# Substitutions in a nanobody against a PadR-type regulator domain

Target, the PadR N-terminal domain-containing transcription regulator from Verrucomicrobiota: MKVPSPTEFDLLSALGMREVSGRDLAKRYEEETGKSMSYGTLYTAMRRLKDGGWVTARDDEDGDRRVRYFKLSGAGATALPKLIKLQSDFALGEVVV

Starting nanobody: EVQLVESGGGQVETGGSLRLSCQASGSTFSILYVAWFRQRPGKEREFVATIVNIGDITTYGSSVKGRFTISRDNAKSTVYLQMNSLKPEDTAVYYCYAERLSKFSWGQGTQVTVSS

The site was mostly helical, spanning target Asp10 to Met17, Glu31 to Thr33 and Pro81 to Val96. At the start, the binder's CDR1 and CDR3 met target Glu32, CDR2 lay against target Pro81, Ile84 and Lys85, and the framework covered target Leu92.

All structures and effects here were computed, and none was confirmed by experiment. Numbering runs sequentially along each chain, not by an antibody scheme. Substitutions are always in the binder, and "the parent" means the best design up to that point.

## Glu99 to Lys and Leu101 to Ile

With Glu99 to Lys and Leu101 to Ile, the predicted result was a large improvement in binding. In CDR3, Leu101 had rested only on target Glu32, whereas Ile101 also reached Asp10, Ser13 and Ala14, suggesting a better fit for the branched side chain. Neither residue at 99 made a steady contact, though the charge reversal may have suited this acidic surface. The credit could not be divided, and both substitutions entered the parent.

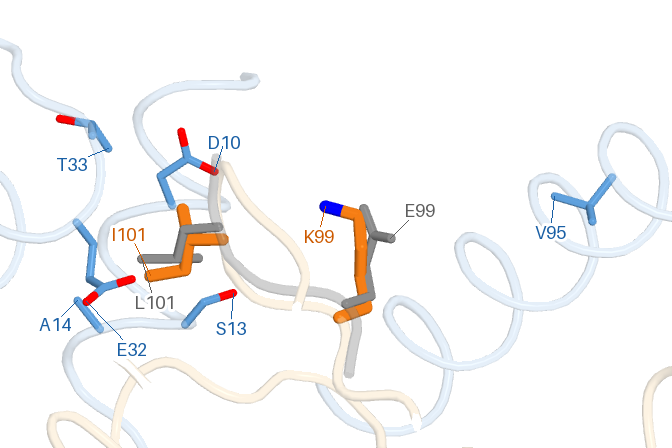
Leu101 to Ile and Glu99 to Lys near target Asp10, Ser13, Ala14 and Glu32, with old side chains gray, new ones orange and target residues blue. These views use one predicted model apiece and draw its polar contacts as dashes; the text follows the consensus of the predictions, so the two can differ.

## Lys103 to Thr

At first look, Lys103 to Thr seemed binding-neutral in the model. This CDR3 lysine had only grazed target Glu32, so little was lost when threonine made no steady contact. The parent stood.

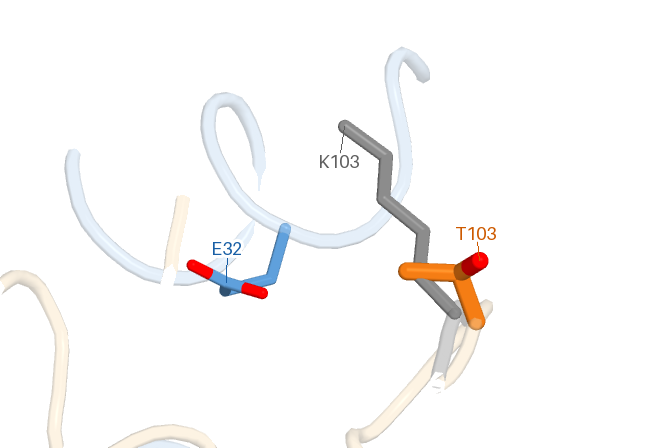
Lys103 to Thr beside target Glu32.

## Ser27 to Phe and Ser102 to Thr

When Ser27 to Phe and Ser102 to Thr were applied, predicted binding stayed about level. Phe27 in CDR1 remained peripheral, brushing target Glu31 and Glu32. Thr102 in CDR3 firmed up the serine's faint contacts, hydrogen bonding to the target Glu32 backbone and packing on Thr33, but binder Phe29 lost its packing on Glu32. Neither substitution was kept.

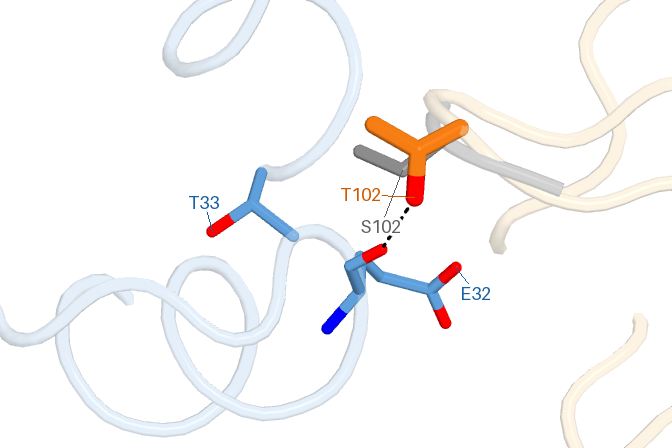
Ser102 to Thr with target Glu32 and Thr33.

## Val52 to Leu and Ile54 to Asp

Taking on Val52 to Leu and Ile54 to Asp brought a large predicted loss of binding. These CDR2 residues had together covered target Met17, Pro81, Ile84 and Lys85. The mutant adopted a different pose, with Leu52 on target Leu80 and Asp54 just reaching Arg18. A carboxylate is costly to bury on a greasy patch, but the leucine may have shared the blame. Both were dropped.

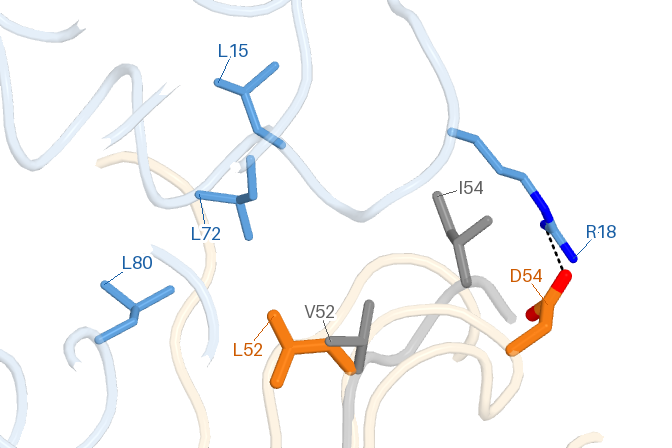
Ile54 to Asp and Val52 to Leu near target Arg18 and Leu80, with the old binder laid onto the new pose.

## Arg100 to Gly

Arg100 to Gly appeared to help predicted binding. This CDR3 arginine had formed a salt bridge with target Glu32 in the starting design, but hardly touched it in the parent. Glycine made no steady contact, so the gain was probably indirect. CDR1 resettled: Ser30 gained a backbone hydrogen bond to target Glu32 and Leu32 packed on target Ser13, while Phe29 and Ser30 lost some packing. This mutant became the parent.

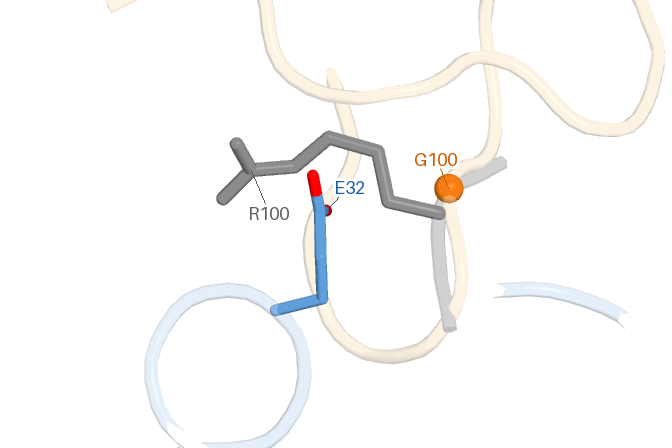
Arg100 to Gly beside target Glu32.

## Val52 to Ile and Ser102 to Ala

With Val52 to Ile and Ser102 to Ala in place, binding was expected to hold steady. Ile52 covered target Pro81, Ile84 and Lys85 just as valine had. Ala102 could not make the serine's hydrogen bond to the target Glu32 backbone, and binder Tyr33 slipped off target Ile84. The parent was retained.

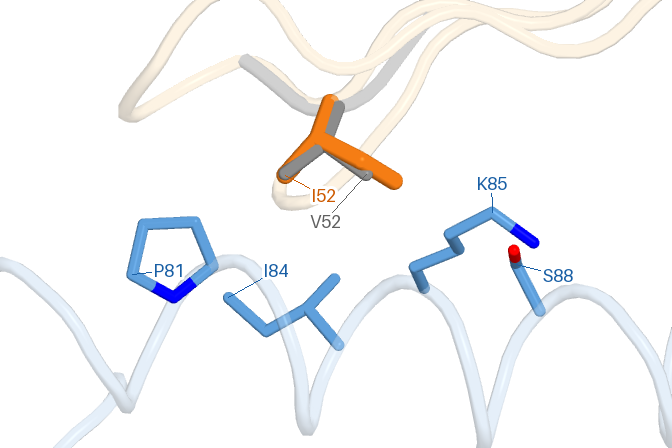
Val52 to Ile against target Pro81, Ile84 and Lys85.

## Val52 to Ile

Given Val52 to Ile alone, the binder showed no real change in predicted binding. The same target residues were covered, and binder Tyr33 again left target Ile84. The extra carbon apparently fitted without adding anything, so valine stayed.

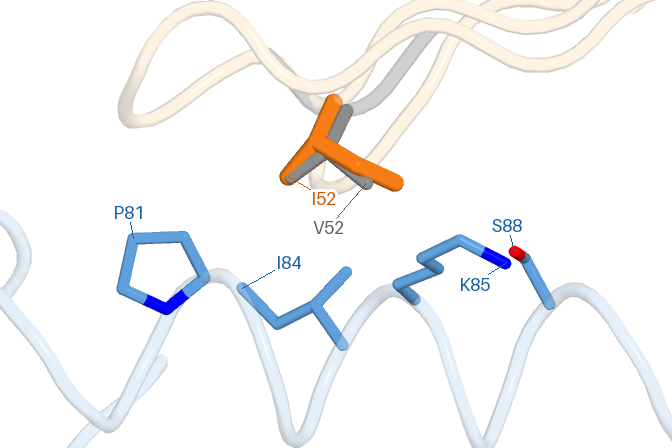
Val52 to Ile with target Pro81, Ile84, Lys85 and Ser88.

## Leu32 to Gly

Leu32 to Gly looked very damaging to modelled binding. This CDR1 leucine had bridged target Ser13 and Ile84, two separate stretches of the site. Glycine scarcely reached Ile84, and although binder Ile31 moved onto target Ser13, it apparently could not replace the lost hydrophobic bulk. Leucine was kept.

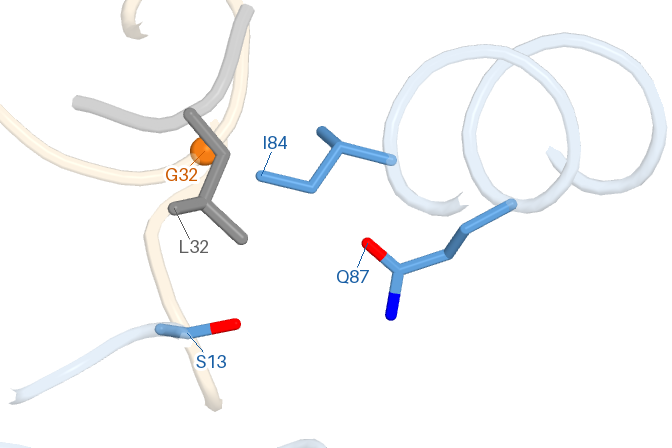
Leu32 to Gly among target Ser13, Ile84 and Gln87.

## Ser102 to Ala

When Ser102 to Ala was applied by itself, predicted binding persisted about unchanged. The hydrogen bond to the target Glu32 backbone disappeared, leaving light contact with Glu32 and Thr33. That bond seemed to be worth little, perhaps because water serves equally well. The parent did not change.

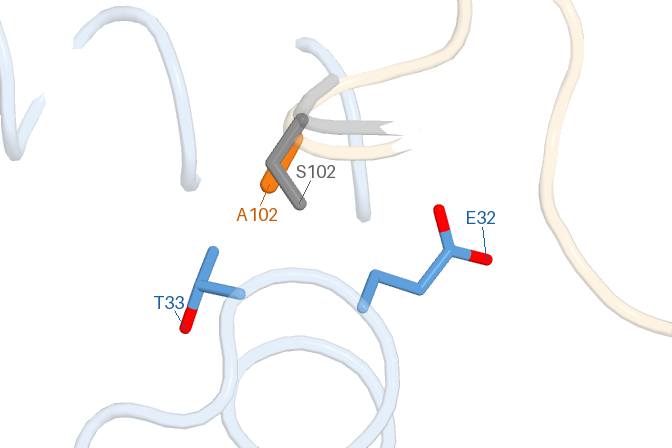
Ser102 to Ala beside target Glu32 and Thr33.

## Ser30 to Leu

Once the binder took on Ser30 to Leu, its predicted binding improved. This CDR1 position kept its backbone hydrogen bond to target Glu32 and traded the side-chain bond for packing on the same residue. Glutamate has a nonpolar stem, and covering it was plausibly worth more than bonding to its tip. Leu30 was carried forward.

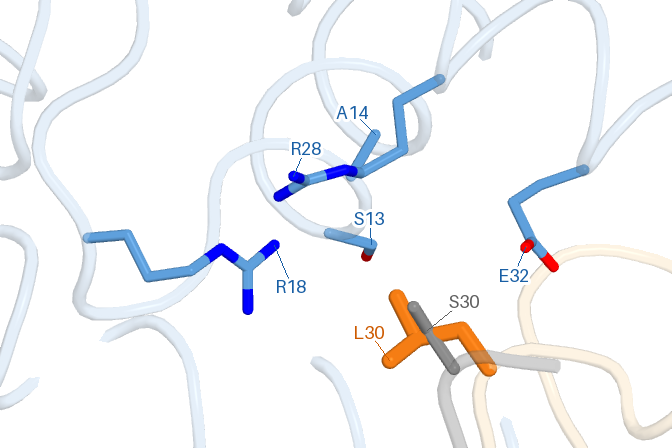
Ser30 to Leu near target Ser13, Ala14 and Glu32.

## Ile101 to Gly

The computed verdict on Ile101 to Gly was a severe drop in binding. Isoleucine had nestled among target Asp10, Ser13, Ala14 and Glu32, while glycine only skimmed Asp10. Binder Leu30 also lost its backbone hydrogen bond to Glu32, suggesting that Ile101 helped seat CDR1 as well. The mutant was discarded.

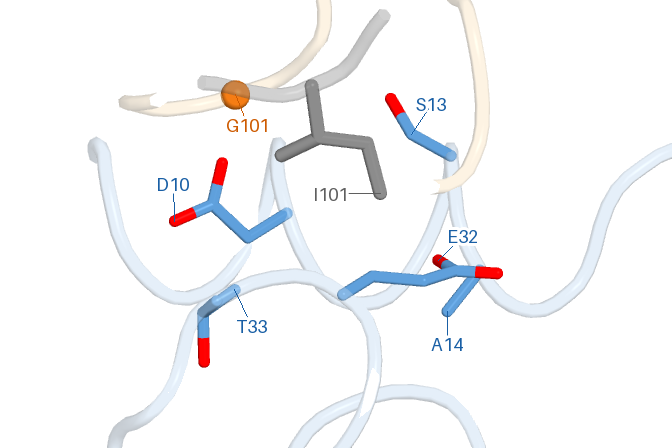
Ile101 to Gly among target Asp10, Ser13, Ala14 and Glu32.

## Val52 to Leu and Ile54 to Phe

When Val52 to Leu and Ile54 to Phe were combined, binding was predicted to weaken. Leu52 retained valine's partners, and Phe54 extended from target Met17 to Leu80, Pro81 and Ile84. The contacts did not explain the loss, though two enlarged neighbors may have crowded each other. Neither was adopted.

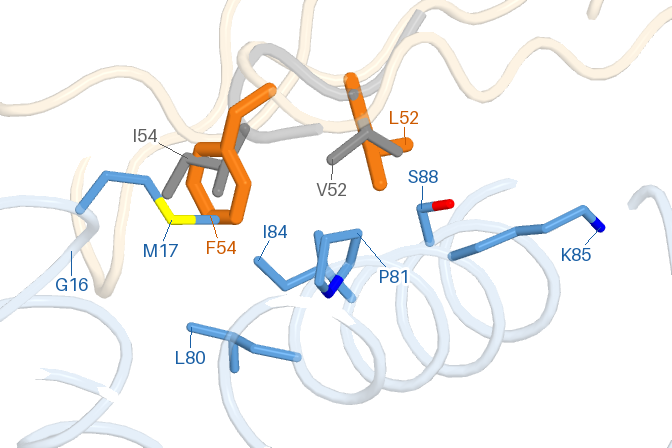
Ile54 to Phe and Val52 to Leu against target Met17, Leu80, Pro81, Ile84 and Lys85.

## Ile54 to Phe

Ile54 to Phe on its own produced no clear change in predicted binding. The ring touched target Gly16, Met17, Leu80 and Ile84, where isoleucine had met only Met17. Since it was tolerated, the preceding loss probably came from Leu52, alone or paired with the ring. Ile54 remained.

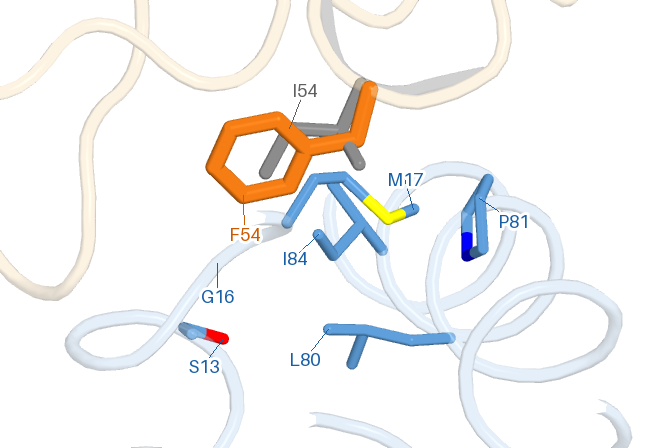
Ile54 to Phe with target Gly16, Met17, Leu80 and Ile84.

## Phe29 to His

Phe29 to His seemed to hurt badly in the prediction. Phenylalanine had made only glancing contact with target Glu32, and histidine packed on target Arg28 instead. Binder Leu30 lost its backbone hydrogen bond to Glu32, while Ile101 gained one. Phe29 may have shaped CDR1 in a way the more polar ring could not, and it was retained.

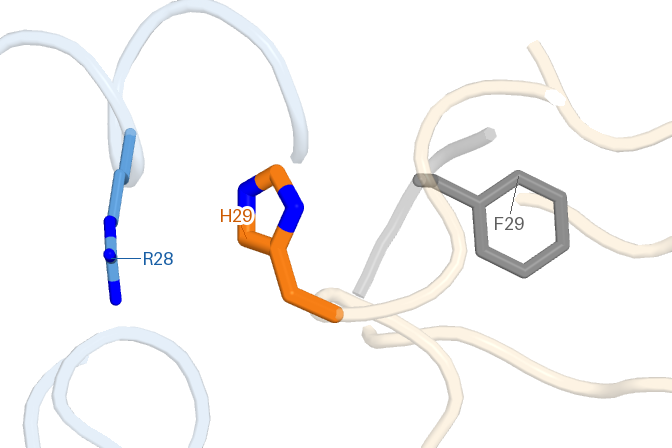
Phe29 to His near target Arg28, with the old binder laid onto the new pose.

## Leu30 to Lys

With Leu30 to Lys applied, the modelled interaction weakened. Lysine preserved the backbone hydrogen bond and packed on target Ser13 and Ala14 as well as Glu32, but formed no salt bridge. Bringing a charge into the interface without a partner may have outweighed the wider contact. Leu30 stayed.

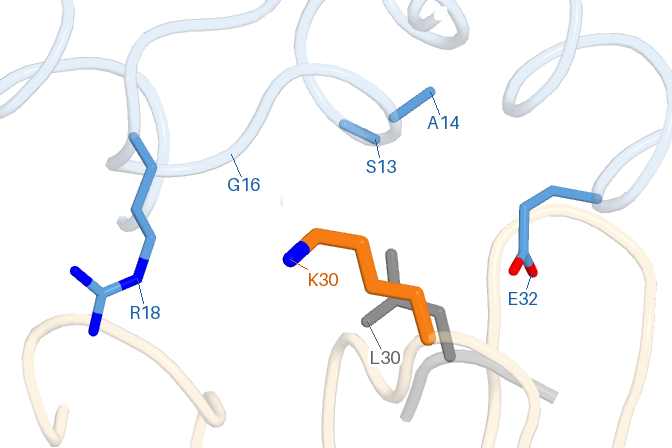
Leu30 to Lys near target Ser13, Ala14, Arg18 and Glu32.

## Lys99 to Glu and Ile101 to Gln

Adopting Lys99 to Glu and Ile101 to Gln led to a steep predicted loss of binding. In the parent, Lys99 had come to hydrogen bond with target Gln87 and pack on Ser88 and Ala91, while Ile101 sat by target Ala14. The mutant could not be placed reliably on the target, so its contacts were unknown. The reversed charge, the polar glutamine or both could have been responsible, and neither was kept.

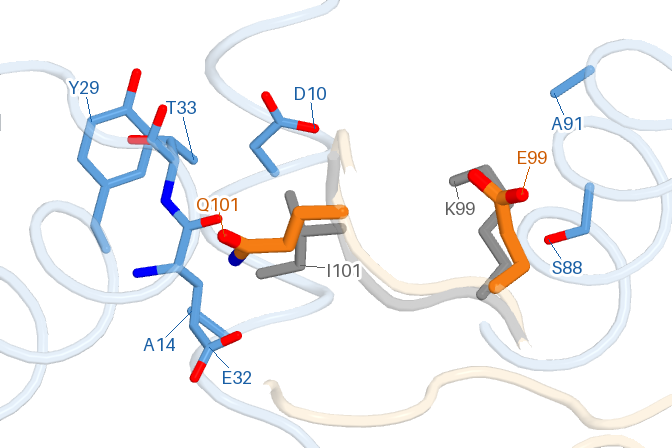
Ile101 to Gln and Lys99 to Glu near target Asp10, Ala14, Glu32, Ser88 and Ala91, with the mutant laid onto the earlier design's pose.

## Tyr33 to Lys and Thr59 to Glu

Tyr33 to Lys with Thr59 to Glu appeared to reduce computed binding. Tyr33 in CDR1 had lain across target Lys85, Ser88 and Leu92 and hydrogen bonded to Asp89, whereas lysine met only Ile84. In CDR2, Thr59 had packed on target Lys85, which glutamate hardly reached. Neither new charge formed a salt bridge. Losing the ring looked the likelier cause, but was not tested alone. The parent stood.

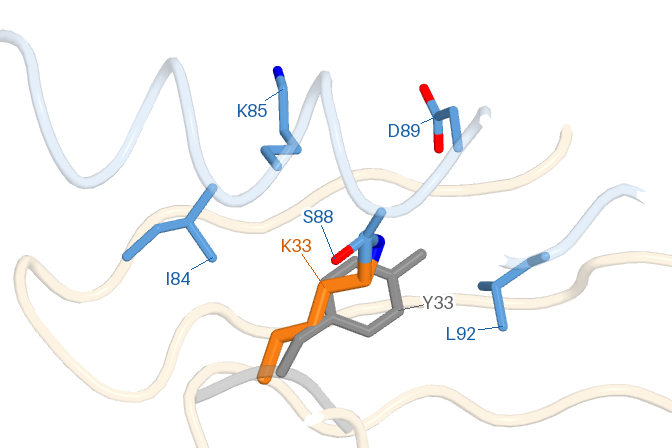
Tyr33 to Lys with target Ile84, Lys85, Ser88, Asp89 and Leu92.

## Tyr97 to Leu

When Tyr97 to Leu was introduced, binding was expected to stay much the same. Either side chain at this CDR3 position packed on target Leu92, so nonpolar bulk seemed sufficient. Binder Thr59 also gained a hydrogen bond to target Lys85. Tyrosine was kept.

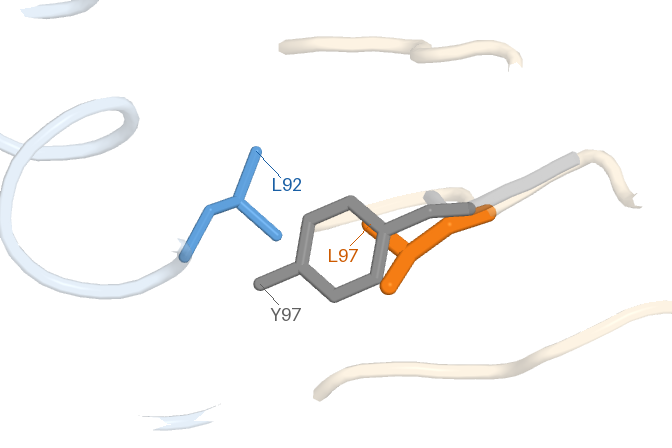
Tyr97 to Leu against target Leu92.

## Ile57 to Val

Taking on Ile57 to Val left predicted binding essentially unchanged. The shorter CDR2 side chain stayed on target Pro81 and exchanged Lys82 for Lys85, to which binder Thr59 again hydrogen bonded. This edge seemed to accept either branched residue, and the parent was retained.

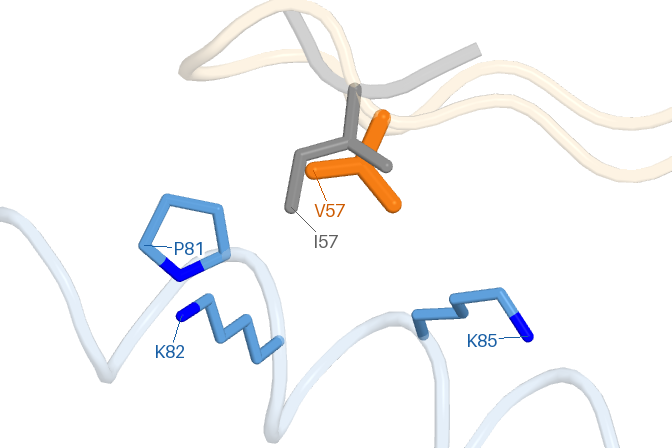
Ile57 to Val with target Pro81, Lys82 and Lys85.

## What this target wanted from a binder

The best design carried Ser30 to Leu, Glu99 to Lys, Arg100 to Gly and Leu101 to Ile. It had a confidently modelled interface and far better predicted binding than the start.

Final sequence: EVQLVESGGGQVETGGSLRLSCQASGSTFLILYVAWFRQRPGKEREFVATIVNIGDITTYGSSVKGRFTISRDNAKSTVYLQMNSLKPEDTAVYYCYAKGISKFSWGQGTQVTVSS

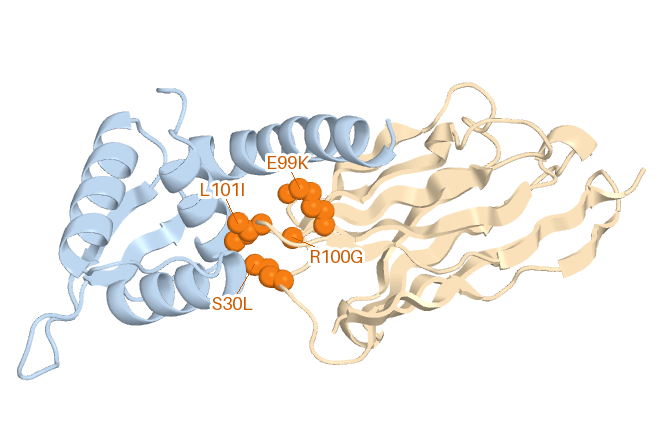
The final complex, with the target pale blue, the binder pale orange and side chains that differ from the start as orange spheres.

The predictions favored hydrophobic side chains on the binder, even against polar parts of the site: Ile101 among target Asp10, Ser13, Ala14 and Glu32, Leu30 on target Glu32, and Leu32 on target Ile84. Binder Phe29 mattered despite little direct contact, and glycine beat arginine at 100.

Along the target's C-terminal helix, the models favored valine or isoleucine at binder positions 52 and 57 and a sizeable hydrophobe at 54. Binder Tyr33 and Lys99 combined packing with hydrogen bonds, though neither was tested alone. Binder Phe37, Tyr97, Phe104 and Trp106 covered target Leu92, Val95 and Val96, and leucine served equally at 97. Positions 102 and 103 tolerated the small residues tried.

The predictions argued against glycine at binder 32 or 101, histidine at 29 and lysine at 30. Leucine at 52 and new charges at 33, 54 or 59 were also suspect, though seen only in paired substitutions.